User: Which surface does this 86-residue minibinder cover on its target, a carrier domain-containing protein from Streptosporangium?

Target: MTEPLAIGIAGMISTACEGRLTPEEILGSDISLSALGVTSLAVLRLIDAVEERFDVLLDLGGSAAYLDSFPLLVGHVDATLASRVVVVEIARSR

Starting binder: NSISAEEIKERVKKAKSLKDFQEIFMLVFRKFEELKDKVKSDPEARMQLEILKGAAQRAVEKAQGYSPRLTGKLERLLSLIEKALN

Predicted structure:
């Protein structure tokens, strides 16, 4: 889960912000999403979009720092996808 | 300054729209983030989290008329709050 995942998530952030930030601005930025102007409502839209697109549940119980950092969000989604694959294999083994 | 759990409870009582419950979800989420690591050492934080639990319970009940997806997210938060209080 590499550059295609990052590009996809940048697009989802752009859509959650109603296009106010382009995917290119997000991909090229070193500052936090809140510093870029991502609102609380946009964060909720982002959570919805990520969970629906990737069929995962984001961690709402641990640190929320990843919701404010593009590279941390990409890493969190990547790790969550890896965990989902392992769970499916275990379920099939009975 | 952050909103109190008591004010979140009042917002749940007054909520009448999908937008109200979307805002409530984020308020509960951020308040839980603020409180969760203080519960074991700060009685005031524990009391605030108990109030937040009640607000989340009410929000789950009321949000059912607006959005199954948002209700599901509120239920996830409620479960996490309950776990933190145990």
């Amino acid at each position: 889960m590499t550059e295609p995942l990052a590009i996809g998530i940048a697009g989802m952030i752009s859509t959650a912000c109603e296009g106010r930030l382009t995917p290119e601005e997000i991909l090229g930025s070193d500052i936090s999403l809140s510093a870029l102007g991502v609102t609380s409502l946009a964060v909720l839209r982002l959570i919805d979009a990520v969970e629906e697109r990737f069929d995962v549940l984001l961690d709402l119980g641990g640190s929320a720092a990843y919701l404010d950092s593009f590279p941390l969000l990409v890493g969190h989604v990547d790790a969550t996808l890896a965990s989902r694959v392992v769970v499916v294999e275990i379920a099939r083994s009975r | 300054n952050s909103i109190s759990a008591e004010e979140i409870k009042e917002r749940v009582k007054k909520a009448k729209s999908l937008k109200d419950f979307q805002e409530i979800f984020m308020l509960v989420f951020r308040k839980f983030e603020e409180l969760k690591d203080k519960v074991k050492s700060d009685p005031e934080a524990r009391m605030q989290l108990e109030i937040l639990k009640g607000a989340a319970q009410r929000a789950v009940e009321k949000a059912q008329g607006y959005s199954p997806r948002l209700t599901g997210k509120l239920e996830r938060l409620l479960s996490l709050i309950e776990k933190a209080l145990n």

Advisor: Binder helices 2 and 4 cover a hydrophobic patch around target Leu44 and Leu60, bordered by acidic Asp48, Glu51 and Glu52 and by a loop containing Gly61 and Gly62. All structures and binding effects here are predictions, not measurements. Each design is built on the best so far, called the reference.

User: How do binder substitutions Gln22 to Tyr and Glu33 to Trp affect binding strength?

Advisor: Predicted binding strength decreases sharply. In the reference, these helix 2 residues lie against the target, Gln22 at Leu41 and Leu44, and Glu33 at Ala64. The rings may be too bulky, but the design has no reliable placement, and neither substitution can be singled out.

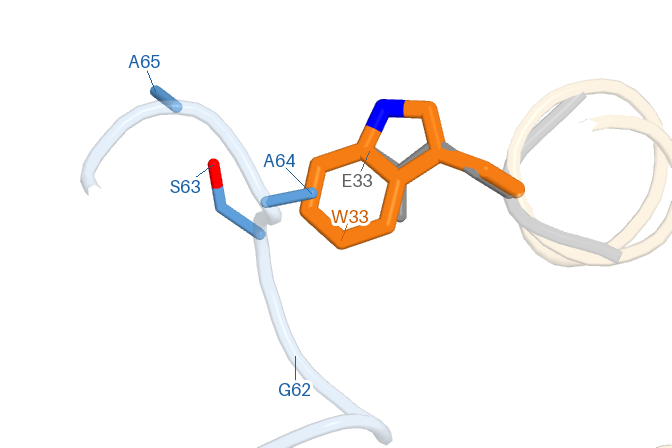
Glu33 to Trp overlaid on the reference pose, with the old side chain gray, the new one orange and target Gly62 through Ala65 blue. Each close-up shows one of several predicted models, with close polar atoms joined by dashes; only those that persist from model to model count as bonds in the text.

User: Consider Arg30 to Met with Glu33 to Asn. Does this raise, lower or preserve binding?

Advisor: It greatly lowers predicted binding. Arg30, also on helix 2, only grazes target Ser40 and Val43. Losing its charge or shortening residue 33 could matter, but the new contacts are uncertain.

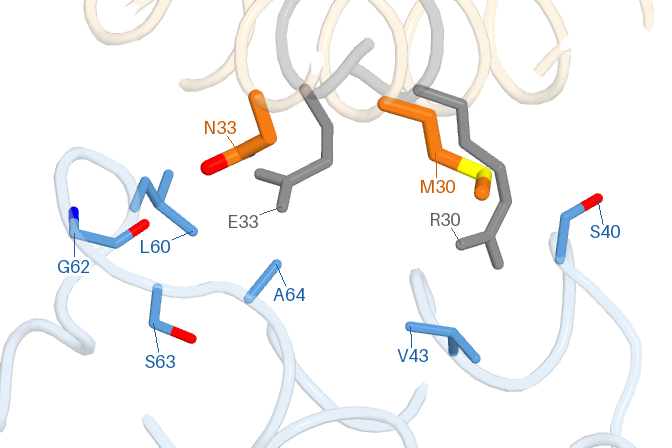
Glu33 to Asn and Arg30 to Met, with target Ser40, Val43 and Ala64.

User: Should Gln22 to Glu go into affinity maturation?

Advisor: No; it is predicted to undermine binding severely. No dependable pose emerges, possibly because a charge is costly to bury where neutral glutamine meets target Leu41 and Leu44.

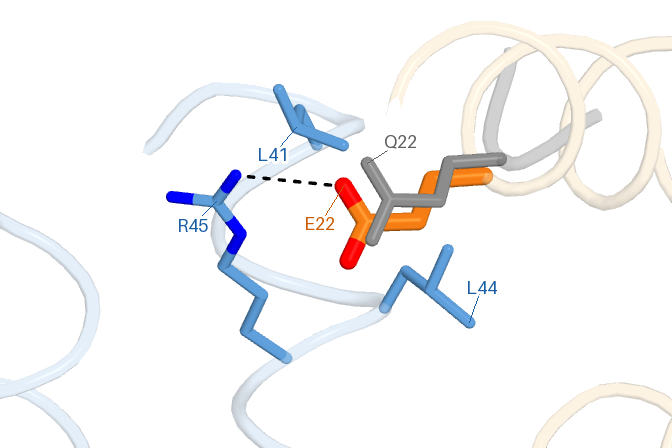
Gln22 to Glu beside target Leu41, Leu44 and Arg45.

User: Identify the impact of Gln22 to Ser with Phe29 to Glu.

Advisor: Computed binding strength falls steeply, and the pose becomes uncertain. Phe29 on helix 2 nestles among target Leu60, Ala64 and Leu67. A carboxylate probably suits that nonpolar surface poorly, though the shorter serine may also contribute.

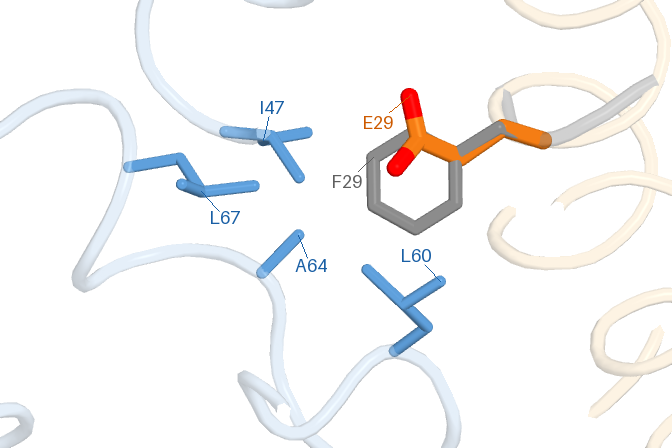
Phe29 to Glu overlaid on the reference pose, with target Ile47, Leu60, Ala64 and Leu67.

User: Does Lys73 to Asn raise, lower or preserve binding?

Advisor: It lowers modelled binding substantially. Lys73 on helix 4 rests against target Leu44 and forms a salt bridge with Asp48. Short, neutral asparagine plausibly fills neither role, although its contacts cannot be assigned.

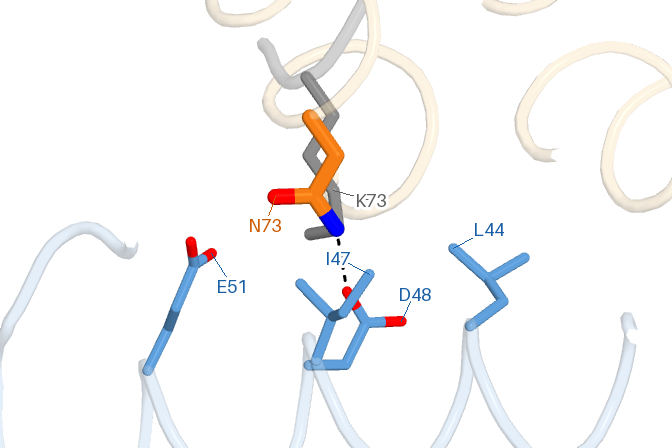
Lys73 to Asn near target Leu44, Ile47, Asp48 and Glu51.

User: Should Gln22 to Met and Arg69 to Phe go forward?

Advisor: No; expected binding is far weaker, with no trustworthy pose. Phenylalanine cannot keep the salt bridge from Arg69, on helix 4, to target Glu52, while methionine removes the amide at binder position 22. Their effects cannot be separated.

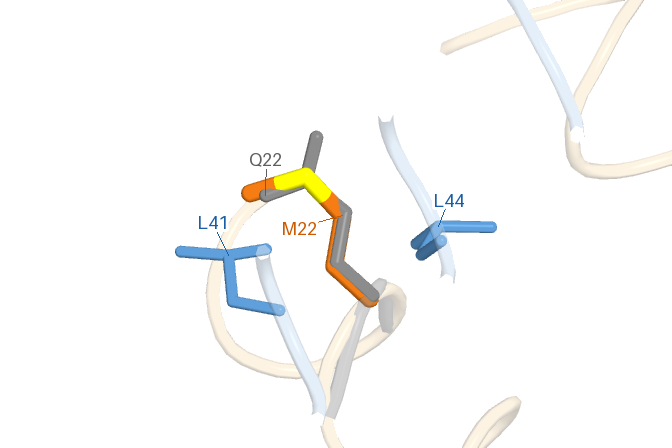
Gln22 to Met overlaid on the reference pose, beside target Leu41 and Leu44.

User: What is the impact of Phe29 to Tyr with Arg30 to Phe?

Advisor: Predicted binding strength drops heavily. Tyrosine adds a hydroxyl where Phe29 meets nonpolar target residues, and a ring replaces arginine near target Ser40. Either might disturb the fit, but the complex is too uncertain to tell.

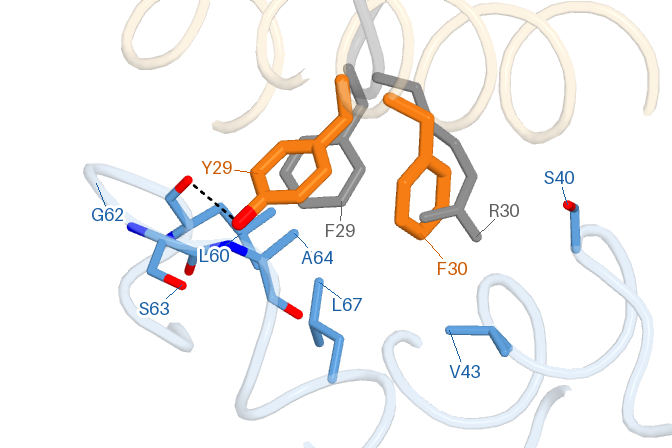
Phe29 to Tyr and Arg30 to Phe, with target Ser40, Val43, Leu60 and Leu67.

User: Consider Gln22 to Val. Does binding rise, fall or hold?

Advisor: It falls sharply in the prediction, leaving no clear pose. Hydrophobicity alone seems insufficient beside target Leu41 and Leu44. Valine may lack glutamine's reach, and its branching generally suits helices less well.

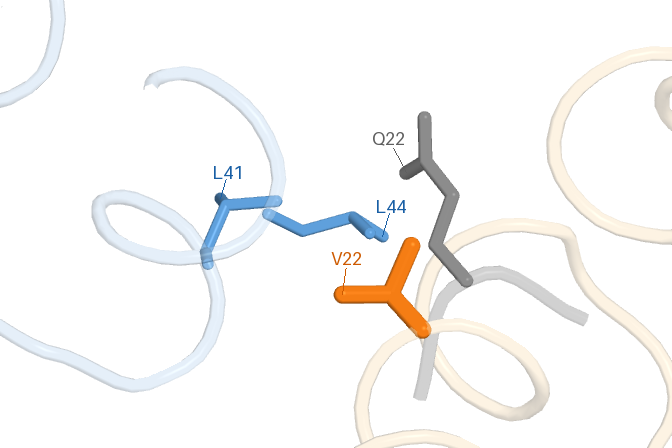
Gln22 to Val next to target Leu41 and Leu44.

User: Does Lys73 to Tyr belong in affinity maturation?

Advisor: No; computed binding is much weaker. Tyrosine gives up the salt bridge to target Asp48, and its rigid ring may fit against Leu44 less readily than a flexible chain. There is no reliable pose to confirm this.

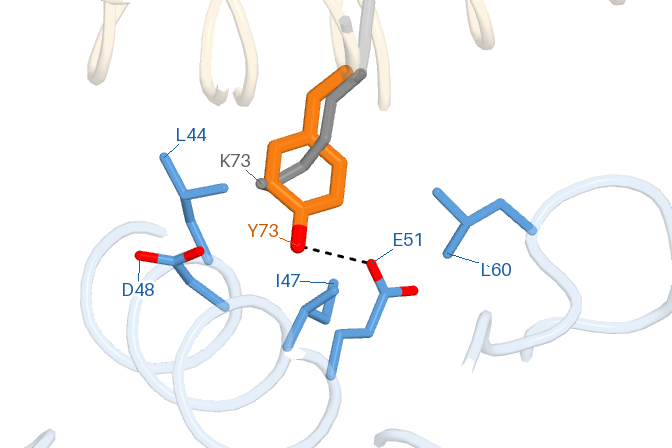
Lys73 to Tyr among target Leu44, Ile47, Asp48 and Glu51.

User: Identify the impact of Phe29 to Asn with Lys73 to Tyr.

Advisor: Modelled binding strength decreases greatly, and the placement is again unresolved. Asparagine removes the ring that meets target Leu60 and Leu67, but the tyrosine is already damaging alone, so asparagine's share is unknown.

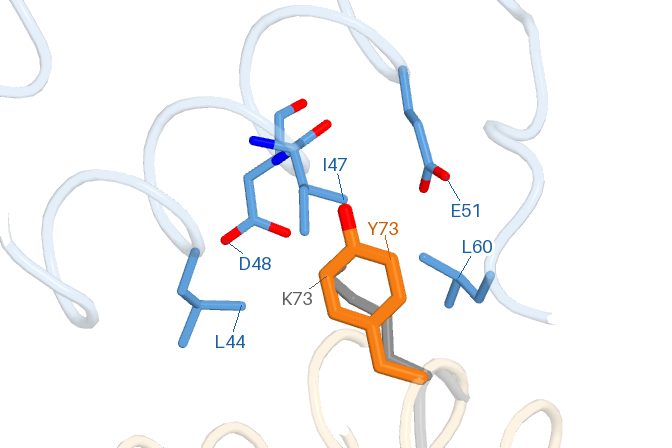
Lys73 to Tyr overlaid on the reference pose, with target Leu44, Asp48 and Leu60.

User: Do Arg69 to Ala and Arg76 to Tyr raise, lower or preserve binding?

Advisor: They lower predicted binding drastically, so the starting binder remains the reference. Arg76 on helix 4 pairs with target Glu51, lies along Leu57 and Leu60, and hydrogen-bonds to the Leu58 backbone. Losing that network along with the binder's Arg69 salt bridge is a plausible cause, though the new contacts are unknown.

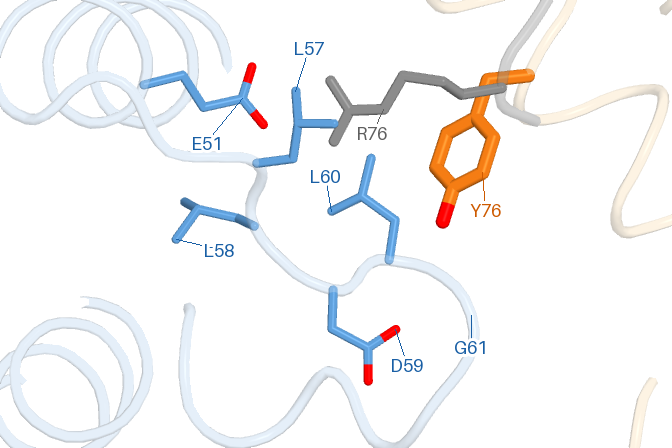
Arg76 to Tyr beside target Glu51, Leu57, Leu58 and Leu60.

User: Should Glu33 to Gln go into affinity maturation?

Advisor: Yes; it is predicted to boost binding greatly, and this design becomes the reference. Glutamine keeps the contact with target Ala64 and adds hydrogen bonds to the backbone of Leu60 and Gly62. Its amide can donate to backbone carbonyls, which glutamate cannot, probably explaining the gain. The earlier asparagine may be too short, though it comes with another substitution. Meanwhile, binder Arg30 gains a hydrogen bond to target Ser40, and binder Lys36 loses its bonds to target Gly61 and Gly62.

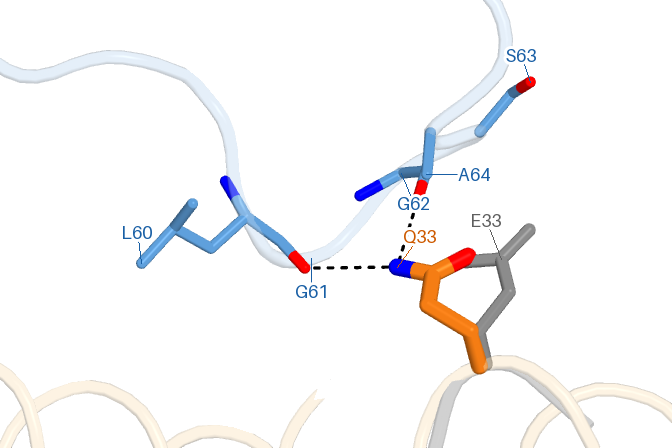
Glu33 to Gln beside target Leu60 through Ala64.

User: How do Arg69 to His and Leu77 to Val affect binding strength?

Advisor: Expected binding strength decreases. Histidine trades the salt bridge with target Glu52 for a hydrogen bond to Asp48. Leu77 on helix 4 has no persistent target contact, and valine only brushes target Leu60. The lost charge or a less stable helix could be responsible.

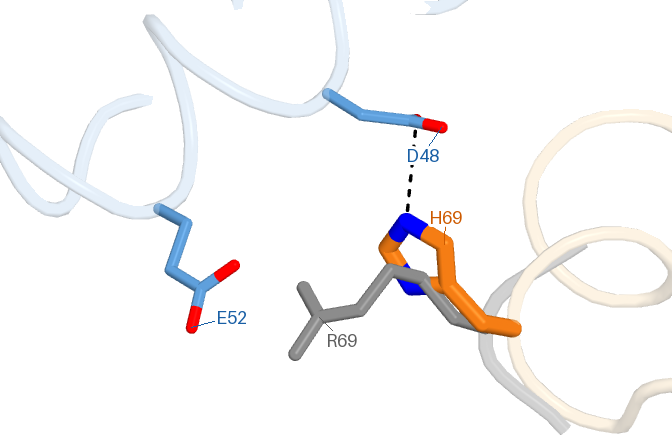
Arg69 to His near target Asp48 and Glu52.

User: Consider Ser79 to Gly. Does it raise, lower or preserve binding?

Advisor: It roughly preserves predicted binding, and the reference stays. Neither residue at this helix 4 position holds a contact with the target, which may be why.

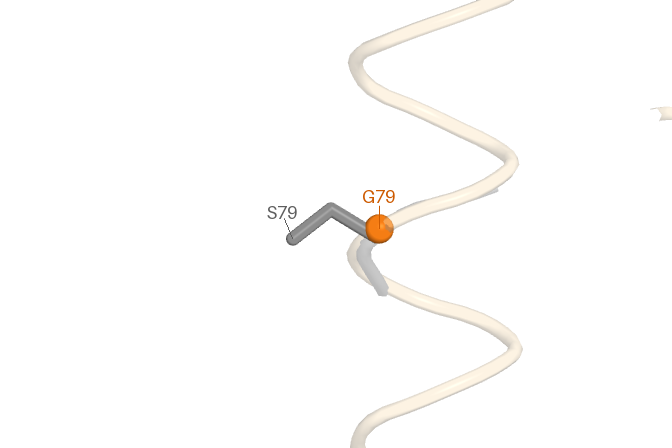
Ser79 to Gly, with no target residue close enough to draw.

User: Should Arg30 to Met and Lys73 to Met go forward?

Advisor: They are optional; computed binding is about the same, and neither is kept. Met30 loses the hydrogen bond to target Ser40. Met73 loses the salt bridge to target Asp48 but keeps Leu44 and adds Ile47, while binder Arg69 picks up Asp48. These gains may offset the losses. Methionine may also mimic lysine's flexible stem better than asparagine or tyrosine, although those designs lack Gln33.

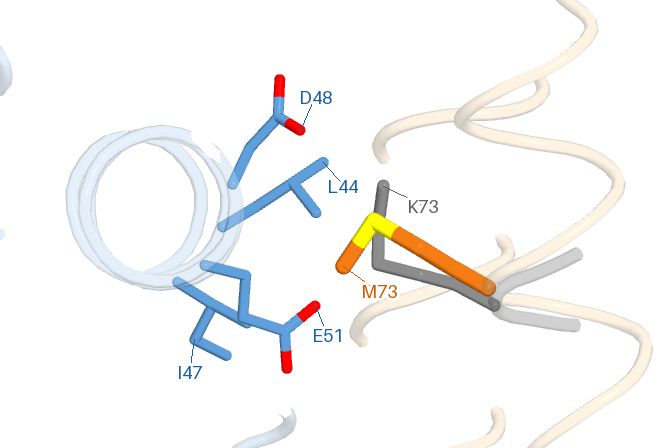
Lys73 to Met with target Leu44, Ile47, Asp48 and Glu51.

User: Identify the impact of Pro68 to Asp.

Advisor: Modelled binding strength is essentially unaffected, so proline stays. Neither side chain at this helix 4 position steadily engages the target.

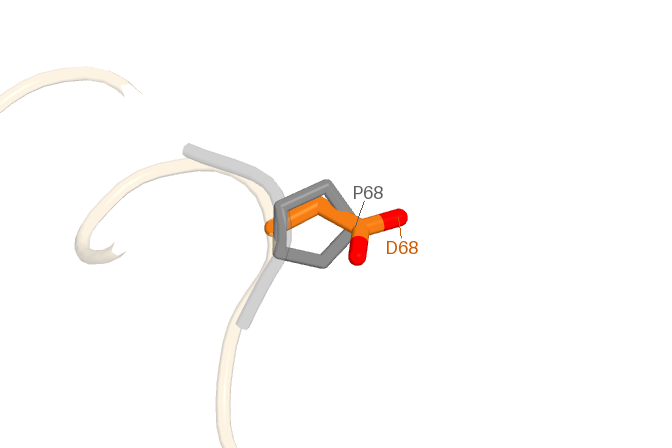
Pro68 to Asp, with no target residue within drawing range.

User: Consider Arg69 to Lys with Glu75 to Lys. Does binding rise, fall or hold?

Advisor: Predicted binding rises, making this design the reference. Lys69 only skims target Asp48 and Glu52, giving up arginine's salt bridge, and position 75 on helix 4 has no lasting target contact before or after. Binder Gln33 gains a hydrogen bond to the target's Ala64 backbone. The contacts do not clearly explain the result; extra positive charge may suit the acidic surface, but neither substitution is isolated.

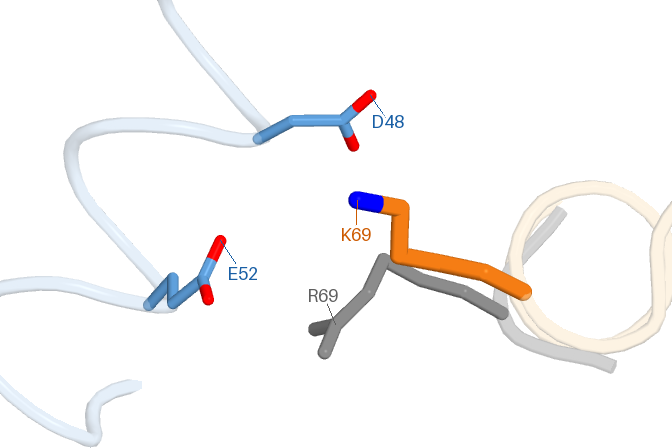
Arg69 to Lys near target Asp48 and Glu52.

User: Which design is best overall, and what does this target want?

Advisor: The best carries Glu33 to Gln, Arg69 to Lys and Glu75 to Lys. Its predicted binding is far better than the starting binder's, with a confidently modelled interface.

Final binder: NSISAEEIKERVKKAKSLKDFQEIFMLVFRKFQELKDKVKSDPEARMQLEILKGAAQRAVEKAQGYSPKLTGKLKRLLSLIEKALN

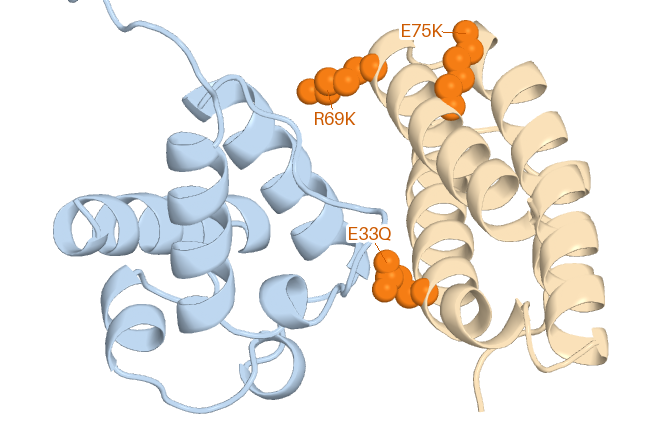
The final complex, with the target pale blue, the binder pale orange and side chains that differ from the start as orange spheres.

The predictions most clearly favor glutamine at binder position 33, hydrogen-bonding to the target's loop backbone. Binder Phe25, Met26, Phe29, Phe32 and Leu80 supply nonpolar contacts, though only Phe29 is varied, and never alone. The favored binder also keeps Gln22 against target Leu41 and Leu44, Arg76 at target Glu51 and Leu58, and a long, flexible side chain at position 73. Extra positive charge on helix 4 may help, while binder positions 68 and 79 tolerate the substitutions tried.

The predictions argue against glutamate or valine at binder position 22 and asparagine or tyrosine at 73. Less directly, because the evidence comes from paired substitutions, they also discourage replacing Phe29 or Arg76.